Interviewer: The starting design is a 63-residue minibinder against an IS110 family transposase from Gammaproteobacteria.

The target is: MMYFTGIDISKNKIDVCWLRDAHKGKKKSKVLKNNADGHQALAKWLLDNIKAKPEQVIVTLEPTGVYHEALMYFLYDHGFKLYLVNSGYAKKYAQAINLTHKTDKSDAFMLANYGCAQQGKIEFWKPEPIEVRELNALLRRLDALEADYKRELNRLDSSEFGLSSERVVMSLKDMIQALEAEIKKLTEDIDDHINRNPELKNNRKLLGSIPGIGSAFYRES

The binder is: MSIEKLEEIVEEFLEDLVVLFAMFIEDAAKSNDVEEIKKLFKETLQNVKEQTGDFIDEVEENL

How does it sit?

Designer: Every structure and outcome here is a computed prediction, with no binding measurements behind it. Two binder helices lie against lysine-rich target strands. On the first helix, Glu12, Asp16 and Glu26 form salt bridges with target Lys28, Lys30 and Lys33 respectively, while Leu20 and Met23 rest on target Val31. On the second, Glu50, Asp54, Glu58 and Glu61 face target Arg20, Lys26, Lys27 and Lys28, while Gln46 and Lys49 reach Asp104 in a target loop.

Interviewer: Would you expect lysine in place of Glu61 to loosen the binder's hold?

Designer: Yes, the predicted hold loosens. Glu61 pairs with target Arg20 and Lys26, whereas the lysine variant has no reliable placement. Putting a positive charge there probably turns attraction into repulsion. The starting design remains the incumbent, the best so far, on which each step builds.

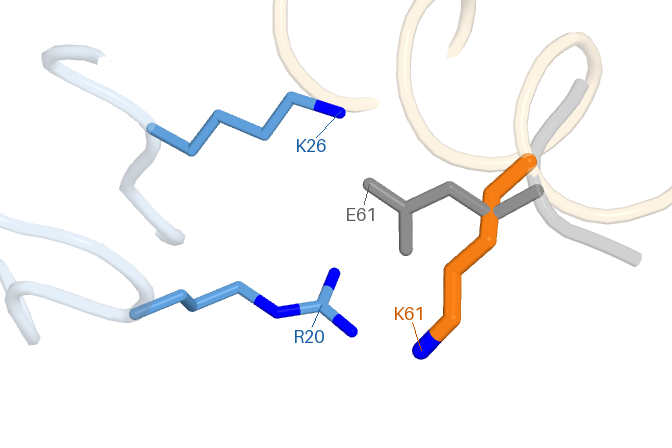
Lysine (orange) in place of binder Glu61 (gray), with target Arg20 and Lys26 (blue). Dashes in these pictures mark polar contacts in a single prediction; some don't hold up in repeat predictions, and the text doesn't count them.

Interviewer: Does aspartate in place of Glu12 improve recognition of the target?

Designer: No, predicted recognition is about the same, so Glu12 stays. The shorter acid gives up the salt bridge to target Lys28 and a hydrogen bond to target Trp45, suggesting that these are dispensable here.

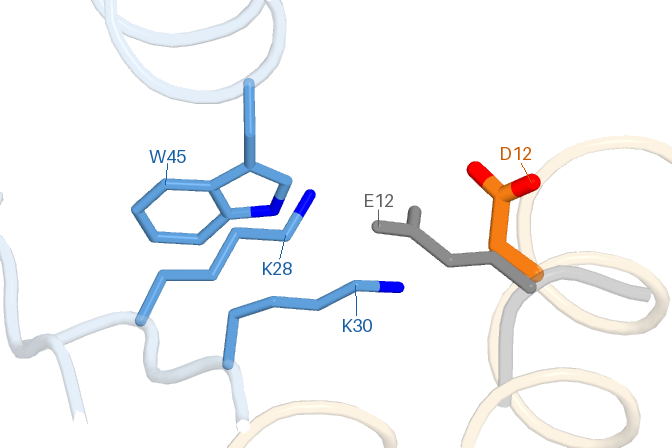
Aspartate in place of binder Glu12, with target Lys28, Lys30 and Trp45.

Interviewer: What is the expected outcome of methionine in place of Asp16?

Designer: Binding is likely impaired relative to the incumbent. Asp16 lies against target Lys30 and pairs with its charge. Methionine cannot form that salt bridge, which may be why the variant finds no convincing position.

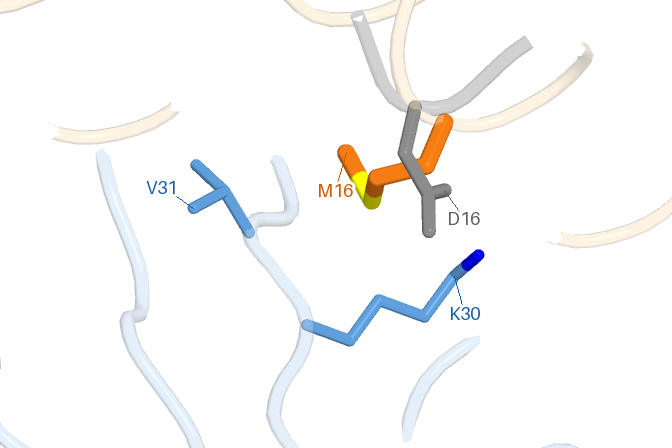
Methionine in place of binder Asp16, with target Lys30 and Val31.

Interviewer: Does leucine in place of Asp54 bring stronger predicted binding?

Designer: No, modelled binding roughly matches the incumbent's, and Asp54 stays. The aspartate pairs with target Lys27, rests on Lys28 and hydrogen-bonds to the Ser29 backbone, while leucine only grazes the target. The binder shifts, however, and new contacts, including a salt bridge from its Glu15 to target Lys30, may compensate.

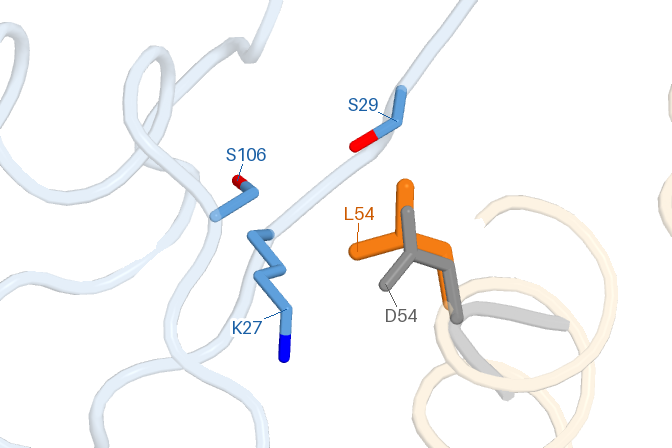
Leucine in place of binder Asp54, with target Lys27, Ser29 and Ser106, the old binder overlaid on the new pose.

Interviewer: Would isoleucine in place of Val19 disrupt binding?

Designer: No, binding looks undisturbed in the prediction. Either side chain at this first-helix position merely brushes target Val31, so the extra carbon seems to add little. The incumbent stands.

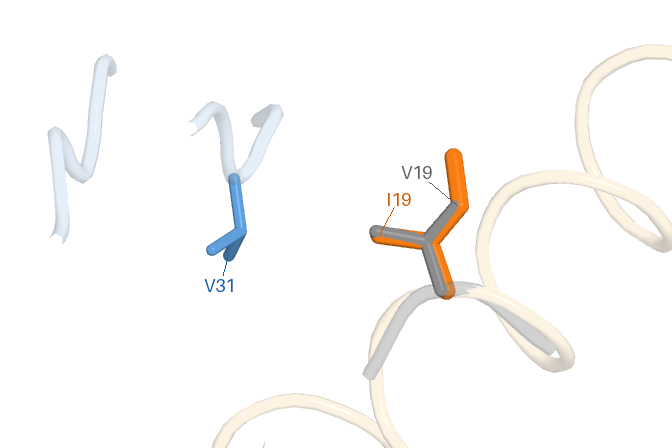
Isoleucine in place of binder Val19, with target Val31.

Interviewer: How does tryptophan in place of Leu20 change predicted affinity?

Designer: It probably lowers it. Both residues sit against target Val31, but with tryptophan, binder Asp54 loses its contacts with target Lys28 and the Ser29 backbone. The bulky ring may disturb how the other helix settles.

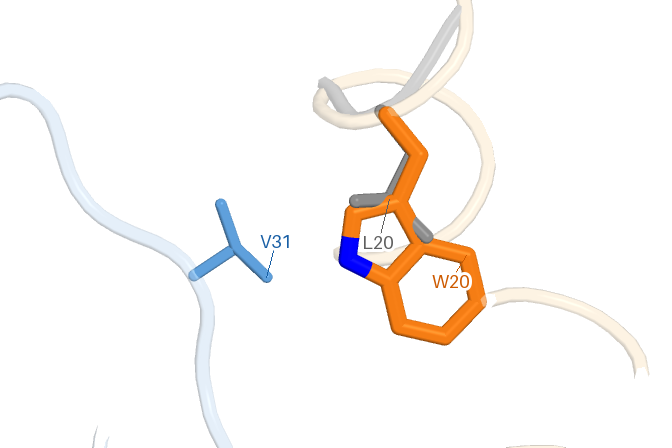
Tryptophan in place of binder Leu20, with target Val31.

Interviewer: Would you expect glutamate in place of Asp54 to loosen the hold?

Designer: No, the predicted hold tightens, and this becomes the incumbent. Glu54 keeps the salt bridge to target Lys27 and the bond to the Ser29 backbone. It also nestles against both residues and hydrogen-bonds to the Ser29 side chain. The same charge with a longer reach appears to fit this strand better.

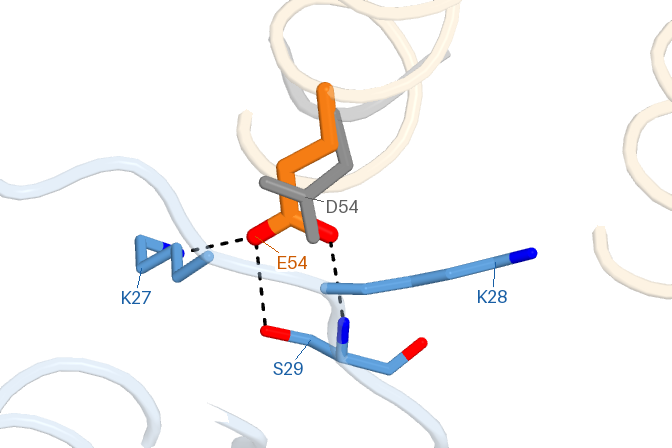
Glutamate in place of binder Asp54, with target Lys27, Lys28 and Ser29.

Interviewer: Does valine in place of Met23 improve recognition?

Designer: No, predicted recognition worsens. Methionine spans target Lys13, Val31 and Lys33, and valine retains only Lys13. A short, branched side chain may follow this surface less well than a long, flexible one.

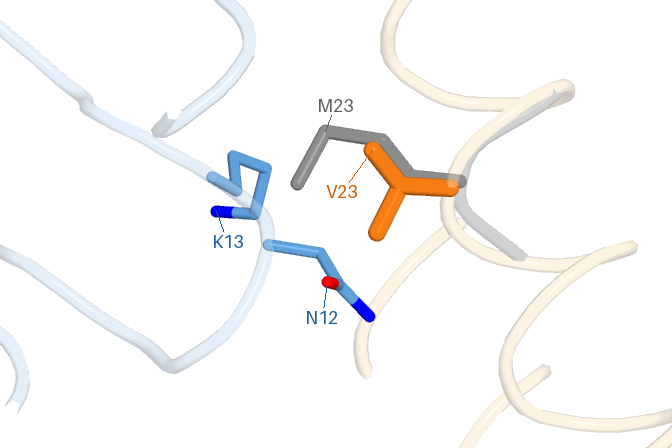
Valine in place of binder Met23, with target Asn12 and Lys13, the old binder overlaid on the new pose.

Interviewer: What do you expect from aspartate in place of Asn47?

Designer: Binding is likely impaired. In the incumbent, this second-helix asparagine only skims target Val31. Aspartate gains a salt bridge to target Lys13 but also sits near target Asp15, and that repulsion may outweigh the gain.

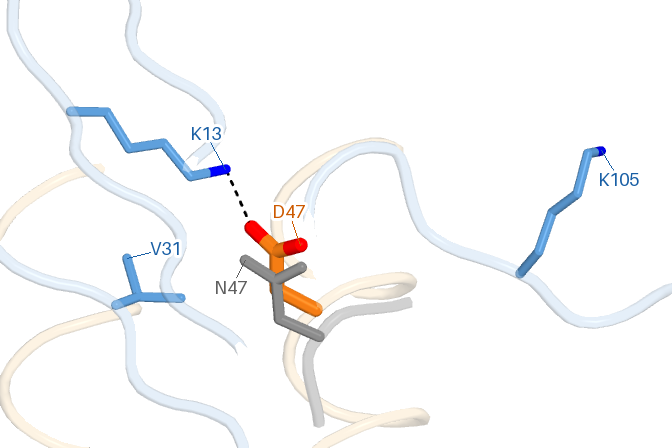
Aspartate in place of binder Asn47, with target Lys13, Val31 and Lys105.

Interviewer: Does isoleucine in place of Glu54 bring stronger predicted binding?

Designer: No, computed binding weakens greatly, and the binder cannot be placed with confidence. Isoleucine offers neither the charge for target Lys27 nor hydrogen bonds for target Ser29. Leucine's tolerance in place of aspartate suggests that this is only part of the reason. Glutamate sets a higher bar, and isoleucine's branching near the backbone may fit poorly.

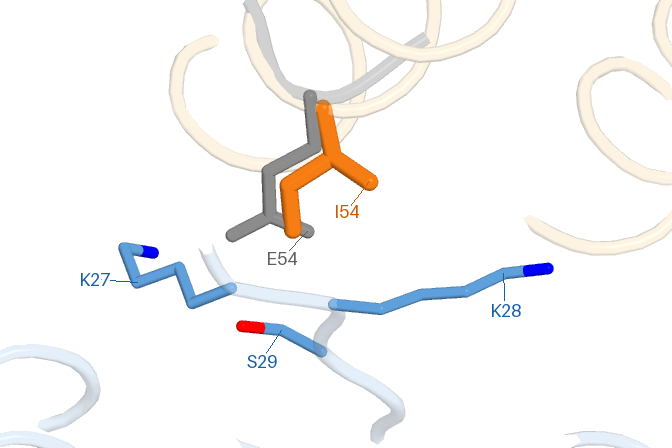
Isoleucine in place of binder Glu54, with target Lys27, Lys28 and Ser29, the variant overlaid on the earlier design's pose.

Interviewer: Would proline in place of Glu26 disrupt binding?

Designer: Yes, predicted binding suffers. The salt bridge to target Lys33 disappears, as does the one between binder Glu50 and target Lys27. Proline makes no lasting contact and, lacking a backbone amide hydrogen, may also strain the first helix.

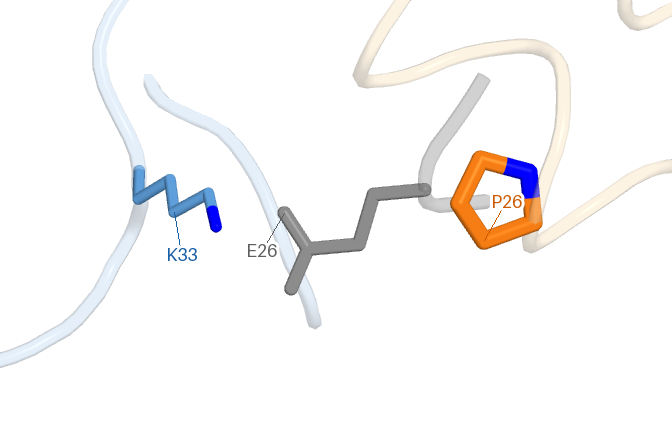
Proline in place of binder Glu26, with target Lys33.

Interviewer: How does predicted affinity change with alanine in place of Glu12, glutamine in place of Asp27 and serine in place of Glu50?

Designer: It probably falls a long way. These acids form salt bridges with target Lys28, Lys13 and Lys27 respectively. Afterwards Ala12 has no stable partner, Gln27 just grazes target Asn12, and Ser50 hydrogen-bonds to target Lys27. Shedding so much negative charge against a positive surface is a plausible cause, but no single replacement can be blamed.

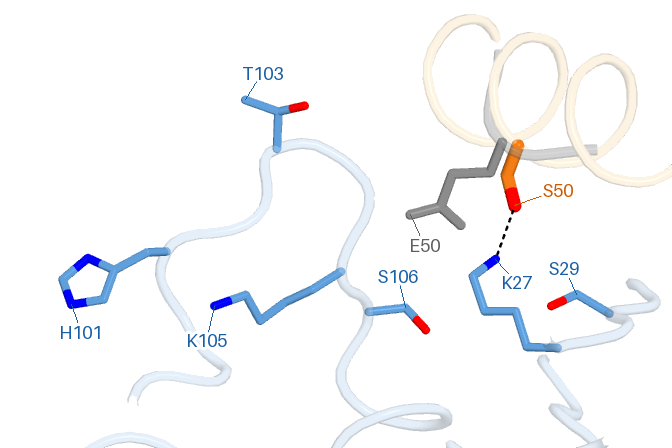
Serine in place of binder Glu50, with target Lys27, Ser29, His101, Thr103, Lys105 and Ser106.

Interviewer: Would you expect serine in place of Val19 to loosen the hold?

Designer: No, the modelled hold tightens, and Ser19 joins Glu54 in the incumbent. Valine has no consistent target contact by this step, and serine only brushes target Val31, so the contacts do not explain the gain.

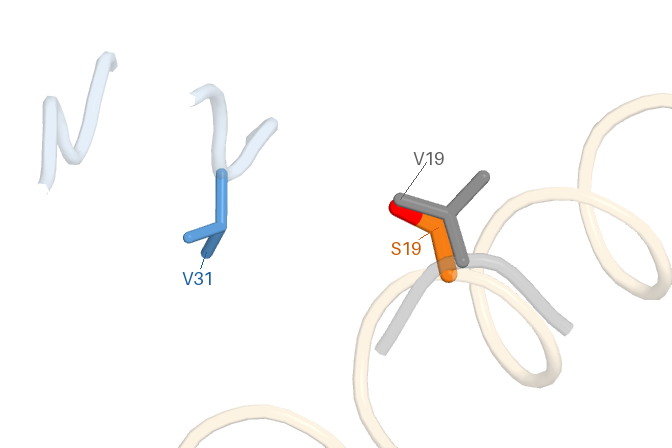
Serine in place of binder Val19, with target Val31.

Interviewer: With Ser19 present, does valine in place of Met23 improve recognition?

Designer: No, predicted recognition worsens again. Valine keeps target Lys13 and Val31 this time and trades Lys33 for Leu32, while binder Asp27 loses its salt bridge to target Lys13. Accommodating the shorter side chain may come at a cost to its neighbours.

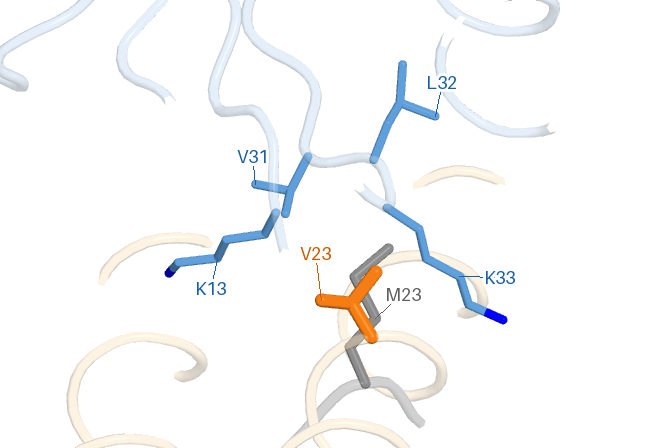
Valine in place of binder Met23, with target Lys13, Val31, Leu32 and Lys33.

Interviewer: What is the expected outcome of lysine in place of Gln46, tyrosine in place of Gln51 and glycine in place of Glu58?

Designer: Binding is likely much impaired. Along the second helix, position 46 lets go of target Asp104 and position 58 of target Lys28. Where Gln51 rests on target Ser29, tyrosine instead hydrogen-bonds to target Asp15 and lies against Val31 and Lys105. The binder shifts, and its Glu12, Asp16 and Asp27 lose their former salt bridges. Tyrosine's bulk, glycine's flexibility and the altered charge could all contribute.

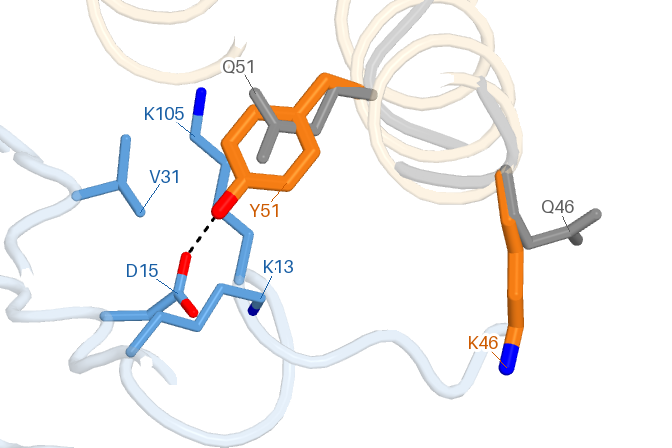
Tyrosine in place of binder Gln51 and lysine in place of Gln46, with target Lys13, Asp15, Val31 and Lys105, the old binder overlaid on the new pose.

Interviewer: How does isoleucine in place of Glu61 change predicted affinity?

Designer: It probably lowers it. The salt bridges to target Arg20 and Lys26 give way to glancing contact, and binder Glu58 switches from target Lys28 to Arg20. Since both a positive and a neutral replacement fare worse, the negative charge itself seems to matter.

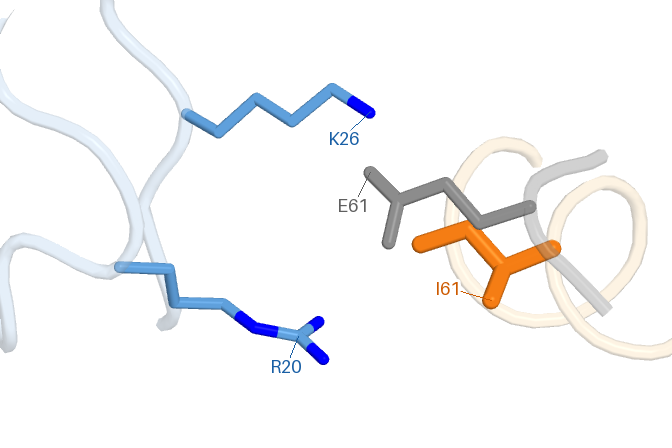
Isoleucine in place of binder Glu61, with target Arg20 and Lys26.

Interviewer: Would you expect a looser hold from arginine in place of Glu50, glutamate in place of Asp57 and leucine in place of Glu58?

Designer: No, the predicted hold tightens, and all three enter the incumbent. Arg50 gives up glutamate's salt bridge to target Lys27, now a nearby like charge, but pairs with target Asp15 and rests on Ser29. Glu57 forms a salt bridge with target Arg20, which Asp57 scarcely reaches. Leu58 exchanges a salt bridge to target Lys28 for packing against Arg20 and Lys28, presumably along their hydrocarbon stems. The credit cannot be divided among these second-helix replacements.

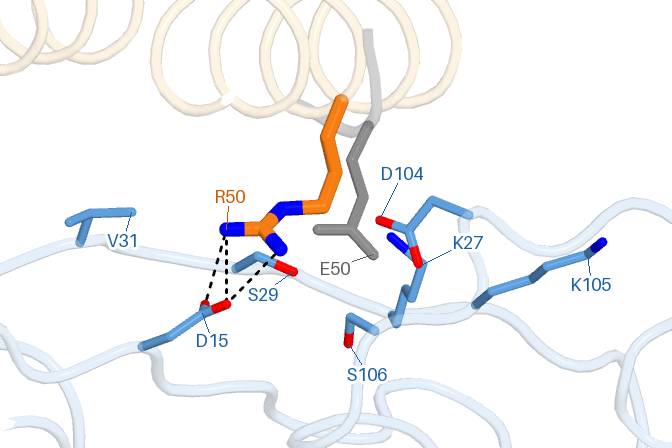
Arginine in place of binder Glu50, with target Asp15, Lys27, Ser29, Val31, Asp104, Lys105 and Ser106.

Interviewer: On this incumbent, would valine in place of Met23 disrupt binding?

Designer: Yes, predicted binding is severely disrupted. Valine touches all of methionine's partners and target Leu32 too, so local contacts do not explain it. The cost may lie farther away, where binder Leu58 leaves target Arg20 and Lys28, and binder Gln51 loses a hydrogen bond to the target's Ser29 backbone. Met23 stays.

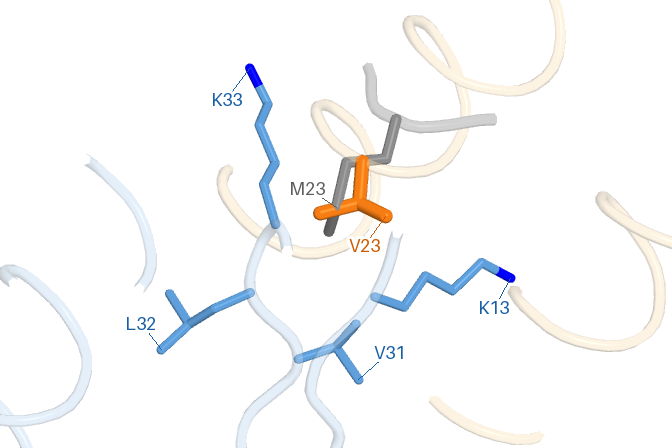
Valine in place of binder Met23, with target Lys13, Val31, Leu32 and Lys33.

Interviewer: Which design comes out best overall?

Designer: The one carrying Ser19, Arg50, Glu54, Glu57 and Leu58. It is predicted to bind far better than the start, with a confidently modelled interface.

Its sequence is: MSIEKLEEIVEEFLEDLVSLFAMFIEDAAKSNDVEEIKKLFKETLQNVKRQTGEFIELVEENL

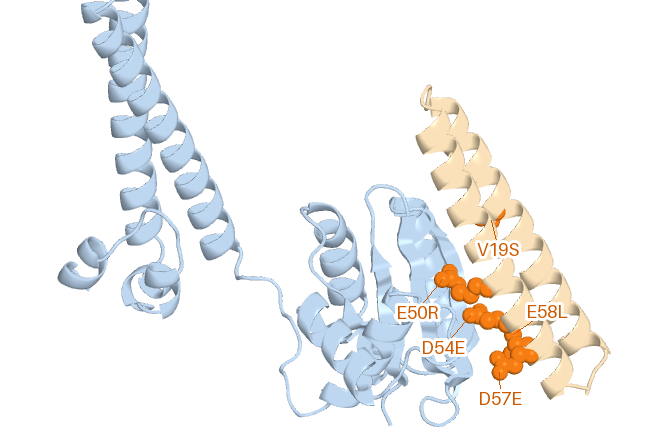
The final complex, with the target pale blue, the binder pale orange and side chains that differ from the start as orange spheres.

Interviewer: What does this target want from a binder?

Designer: The predictions favor acids placed to meet its basic side chains, around a small hydrophobic contact at target Val31. On the binder's first helix, that means Asp16 for target Lys30 and Glu26 for target Lys33, with moderately sized Leu20 and flexible Met23 between them. Serine is preferred at binder position 19, for reasons that remain unclear.

On the second helix, they favor Glu54 reaching target Lys27 and Ser29, and Glu61 meeting target Arg20 and Lys26. Arg50, Glu57 and Leu58 are favored as a set. Placement seems to matter as well as net charge, because target Asp15 offers a partner to binder Arg50 and appears to resist an acid at binder position 47.

In the binder, the predictions argue against valine at 23, tryptophan at 20, proline at 26, isoleucine at 54, and giving up the acid at 16 or 61. They also disfavor stripping the acids from 12, 27 and 50 together, or combining Lys46, Tyr51 and Gly58.